Engineer: The target is an anti-sigma factor antagonist from Lentzea: MLVVTTAESSGVSTVLTVAGVLDTDGAERLLSRIDRLLGQGRRRLVLDLDGVEFCDSSGVSALVRGHARASAAAGGLRIAAASPQVLKVLKISGLARMFGLKSTVDKLASANTVRS

The starting nanobody, numbered sequentially along its chain, is: QVQLVESGGGLVQAGGSLRLSCAASGRTFDLLRMGWYRQAPGKQRELVAAILIGGITNYGDFVKGRFTISRGNAKNTVYLQMNSLSVEDTAVYYCAAITIADFFRNGLRLDYASYWGQGTQVTVSS

Analyst: All structures and changes in binding here are predictions, not measurements.

Engineer: What happens with R33Q in the binder's CDR1 and L108G in CDR3?

Analyst: The pair is predicted to impair binding severely. Binder Arg33 only grazes target Leu108, while the binder's own Leu108 rests against target Ile92. Glycine removes that hydrophobic side chain and may loosen the loop, but the variant has no reliable pose, and the two effects cannot be separated. The starting design remains the current lead.

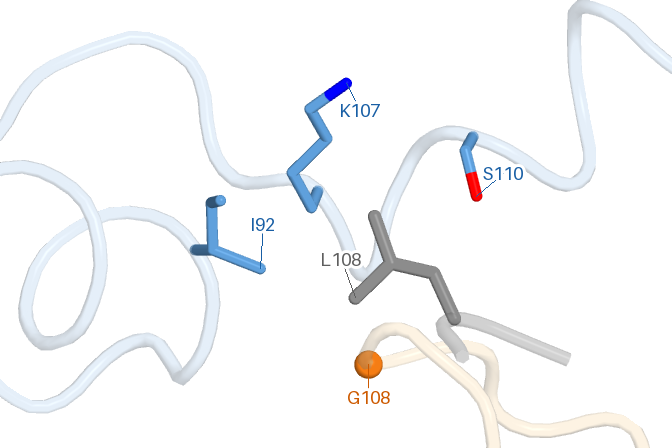
L108G is laid onto the earlier pose, with the old side chain gray, the new residue orange, and target Ile92, Lys107 and Ser110 blue. The close-ups each come from a single predicted structure, whose polar contacts are dashed; the description keeps to bonds found in a majority of the models.

Engineer: How about R27Y in CDR1 with F104I in CDR3?

Analyst: That variant comes out far behind in the prediction. Binder Arg27 sits near target Arg65, so tyrosine could ease a charge repulsion. But binder Phe104 covers target Ser57, Val60, Val89 and Ser93, a patch that the smaller, branched isoleucine may fail to span. Without a dependable pose, that remains an inference.

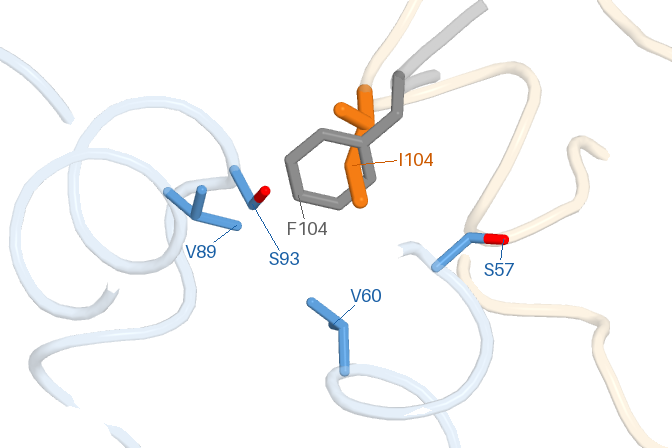
F104I is shown with target Ser57, Val60, Val89 and Ser93.

Engineer: And R33G together with F103R in CDR3?

Analyst: Predicted affinity decreases sharply. In the current lead, Phe103 lies against target Ile92 and Ser93, and Arg33 makes little contact. Arginine would bring a charge to a partly hydrophobic surface, while glycine could make CDR1 more flexible. Either might contribute, and the variant's placement is uncertain.

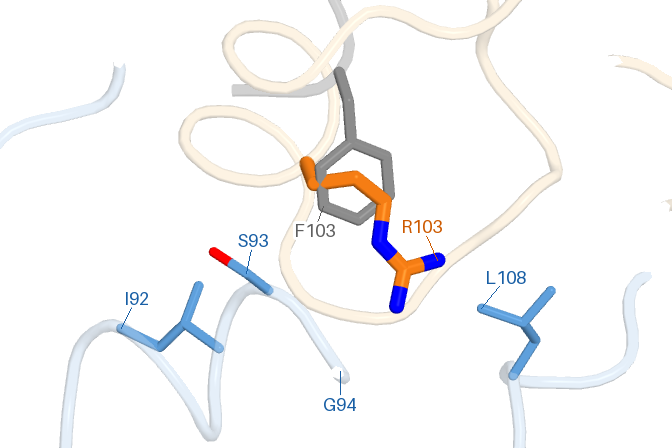
F103R appears beside target Ile92, Ser93, Gly94 and Leu108.

Engineer: What do F29D in CDR1 and N58E in CDR2 do?

Analyst: Together they are predicted to be neutral, and neither is kept. Binder Phe29 only brushes target Val64, whereas Asp29 forms a salt bridge with target Arg65. Glu58 loses the faint contact of Asn58 with target Leu108. The pose shifts, and binder Phe104 trades target Val89 and Ser93 for Asp56, so gains and losses may cancel.

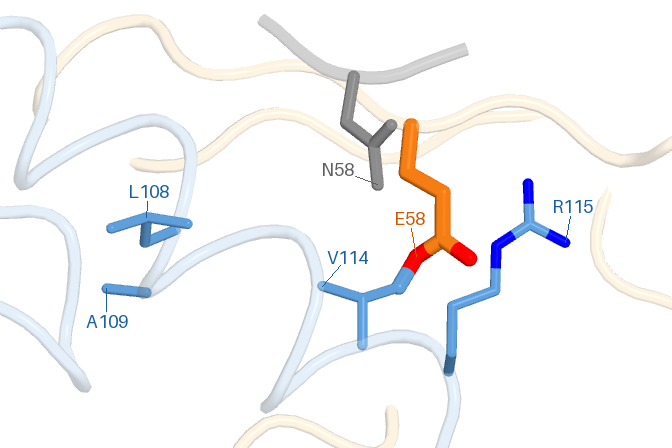
N58E is drawn with target Leu108, Ala109, Val114 and Arg115.

Engineer: How does G54E in CDR2 fare alongside L108F?

Analyst: This round is computed to be unfavorable. Binder Gly54 lies just within reach of target Met98, where glutamate would add bulk and charge beside a nonpolar side chain. Phenylalanine may also fit target Ile92 less well than binder Leu108 does. No trustworthy pose emerges to test either idea.

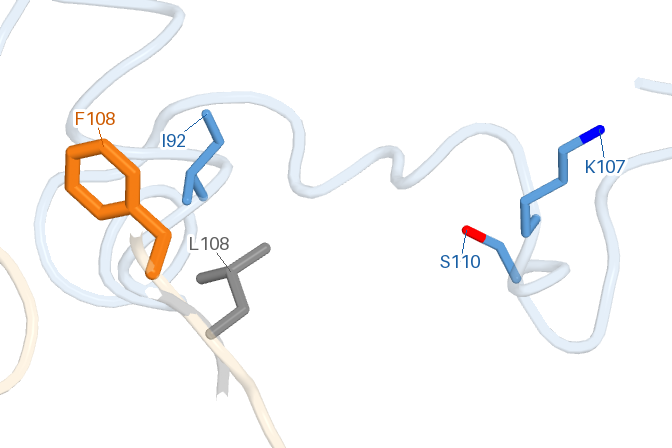
L108F is shown with target Ile92, Lys107 and Ser110.

Engineer: What about L110P alone, in CDR3?

Analyst: Predicted affinity is essentially unchanged, so the current lead stays. Binder Leu110 leans on target Leu108, but proline finds no lasting partner. As the pose shifts, binder Leu108 leaves target Ile92, and binder Phe104 exchanges target Ser93 for Asp56. The Leu110 contact therefore seems dispensable.

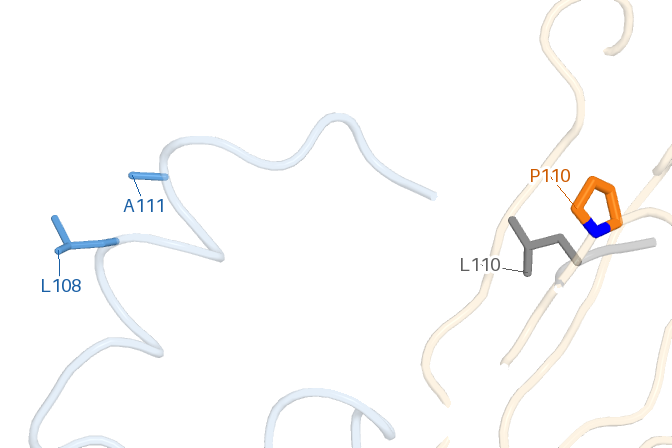
L110P appears with target Leu108 and Ala111.

Engineer: Suppose F104I is paired with L110W?

Analyst: The combination is predicted to be strongly deleterious, with no well-defined pose. It replaces the ring that spans target Val60 and Val89 and puts a much bulkier residue near target Leu108. Both variants carrying F104I fare badly, which suggests that the ring matters, although neither isolates that mutation.

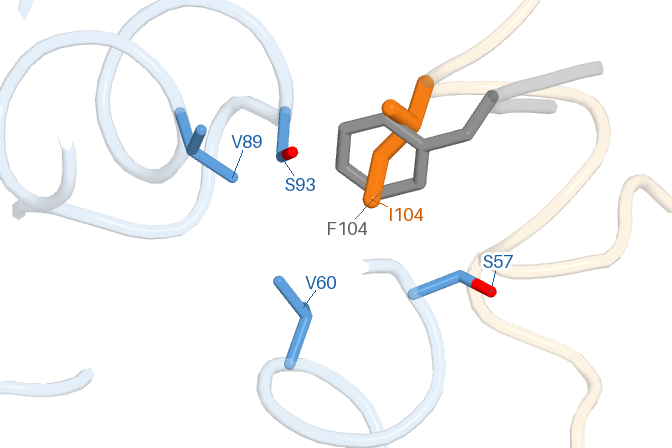
F104I is drawn among target Ser57, Val60, Val89 and Ser93.

Engineer: What does L32Y do in CDR1?

Analyst: It is predicted to impair binding. Binder Leu32 meets target Leu95 in a hydrophobic contact between two aliphatic side chains. Tyrosine is larger, flatter and tipped with a hydroxyl, so it may not fit that space, though its position cannot be modelled reliably.

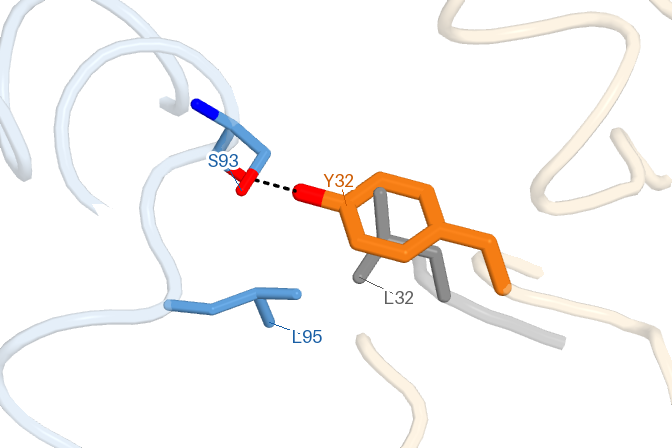
L32Y is shown beside target Ser93 and Leu95.

Engineer: And L32T at the same position?

Analyst: Predicted affinity decreases steeply, again without a settled pose. Threonine is shorter and more polar than leucine and probably covers target Leu95 poorly. Taken together, the two replacements suggest that binder position 32 needs both the shape and the hydrophobicity of leucine.

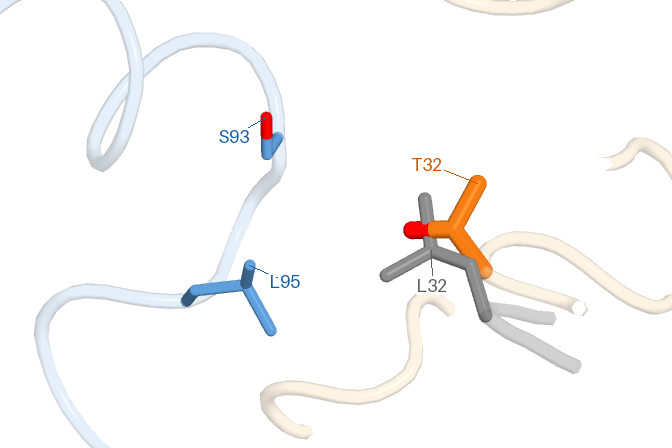
L32T is shown beside target Ser93 and Leu95.

Engineer: How does I53L in CDR2 compare?

Analyst: It is predicted to improve binding and becomes the current lead. Binder Ile53 only skims target Val64, Leu95 and Met98, whereas Leu53 settles against them. Moving the branch one carbon farther from the backbone apparently suits this hydrophobic patch on the target's helices. That seems to outweigh the contacts lost between binder Leu52, Phe104 and Leu108 and target Gly94, Ser93 and Ile92, respectively.

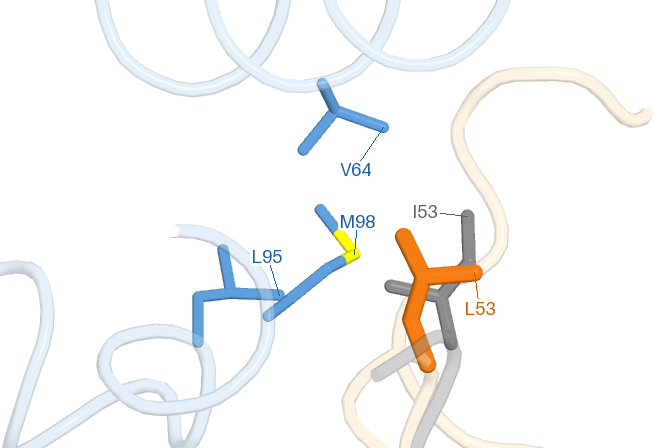
I53L appears with target Val64, Leu95 and Met98.

Engineer: On that background, what about I56V in CDR2 and I100T in CDR3?

Analyst: They are computed to be highly unfavorable and are dropped. Binder Ile56 sits against target Gly94, and binder Ile100 lies along a target helix at Ser57, Val60, Ser61 and Val64. Both mutations shorten a side chain, and threonine adds polarity near the valines. Poorer packing on that helix is plausible, but the pose is unresolved and either mutation could contribute.

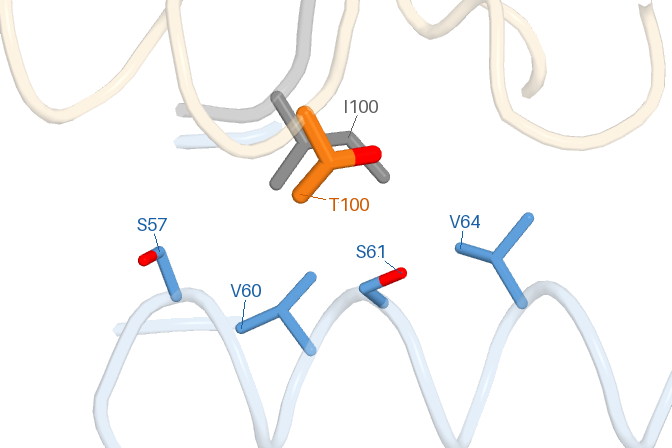
I100T is drawn with target Ser57, Val60, Ser61 and Val64.

Engineer: What is the effect of N58S?

Analyst: It comes out level in the prediction and is not carried forward. In a shifted pose, the marginal contact of binder Asn58 with target Leu108 gives way to equally light ones with target Thr113, Val114 and Arg115. As in the round with N58E, this position appears to matter little.

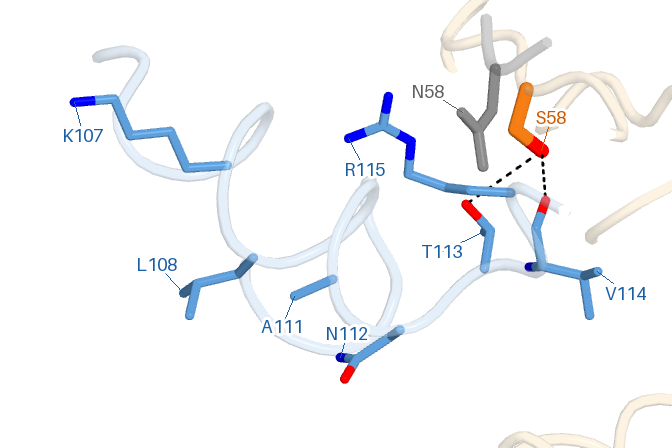
N58S is shown with target residues including Leu108, Thr113, Val114 and Arg115.

Engineer: What follows from I56G with Y112I in CDR3?

Analyst: The pair is predicted to be beneficial, and both join Leu53 in the current lead. Glycine gives up the contact of binder Ile56 with target Gly94, and binder position 112 has no stable target contact before or after. The pose shifts, and binder Phe104 regains target Ser93. The loops may seat differently, but the contacts do not clearly explain the gain or assign it to either mutation.

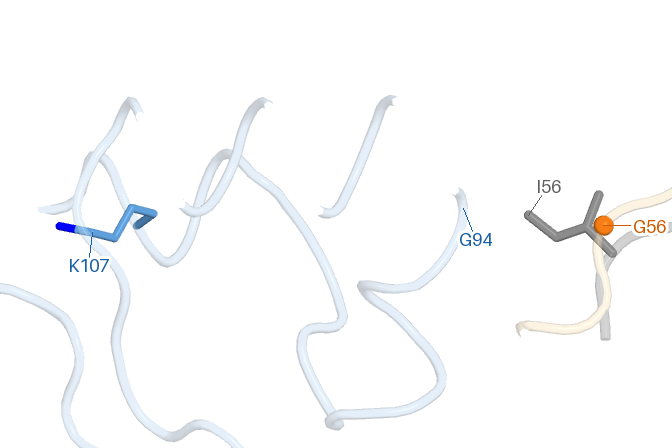
I56G appears with target Gly94 and Lys107.

Engineer: And D30G in CDR1 with G54K?

Analyst: This variant comes out far behind the current lead in the prediction. Binder Asp30 hydrogen-bonds to target Ser61 and forms a salt bridge with target Arg65, and glycine can do neither. Binder Gly54 lightly touches target Gly94, Leu95 and Met98, where a long, charged lysine could be hard to accommodate. With no credible pose, both explanations stay open.

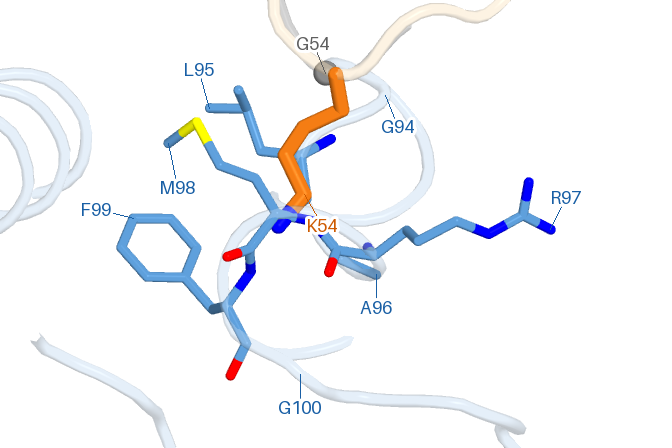
G54K is laid onto the earlier pose beside the target stretch from Gly94 to Gly100.

Engineer: What about R33Q with A113F in CDR3?

Analyst: Predicted affinity increases greatly, and both mutations are kept. Neither binder position holds a steady target contact before or after. The pose shifts, with binder Phe104 trading target Ser93 for Asp56 and binder Ile100 losing target Val64. These changes do not explain so large a gain, which may come indirectly from loop shape. R33Q also appears in the unfavorable first round, but with a different partner and background, so its own effect is unknown.

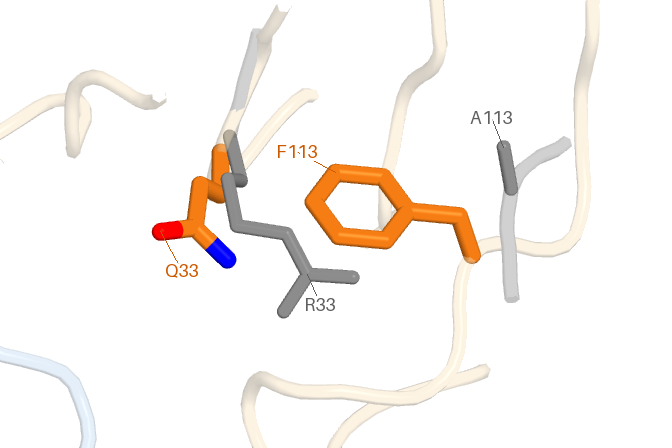
R33Q and A113F are shown, with no target residue close enough to be drawn.

Engineer: Which design is best overall?

Analyst: The one carrying R33Q, I53L, I56G, Y112I and A113F comes out far ahead of the start in the prediction, with a confidently modelled interface. Its sequence is: QVQLVESGGGLVQAGGSLRLSCAASGRTFDLLQMGWYRQAPGKQRELVAAILLGGGTNYGDFVKGRFTISRGNAKNTVYLQMNSLSVEDTAVYYCAAITIADFFRNGLRLDIFSYWGQGTQVTVSS

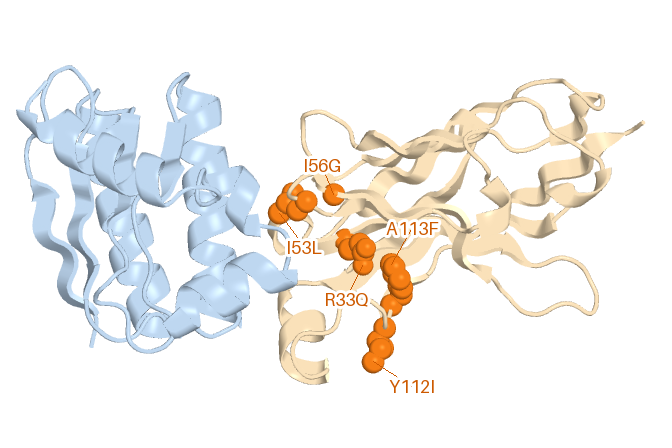
The whole final complex has the target in pale blue, the binder in pale orange and the side chains that differ from the start as orange spheres.

Engineer: So what does this target want from a binder?

Analyst: The predictions favor closely fitting hydrophobic side chains against the target's helices. The clearest cases are leucine at binder position 32, on target Ser93 and Leu95, and leucine at 53, on target Val64 and Leu95. In CDR3, Ile100 covers target Ser57, Val60 and Ser61, and the ring of Phe104 spans target Asp56, Ser57, Val60 and Val89. Binder Phe103 and Leu108 share target Ile92. In CDR1, Asp30 supplies a hydrogen bond to target Ser61, while Phe29 rests against target Arg65.

The predictions also favor the binder pairs Gly56 with Ile112 and Gln33 with Phe113, although neither pair makes steady target contact. They argue against tyrosine or threonine at binder position 32. More tentatively, since those mutations come only in pairs, they disfavor a charge at 54 or 103, a small polar residue at 100, loss of the ring at 104, and glycine at 30 or 108.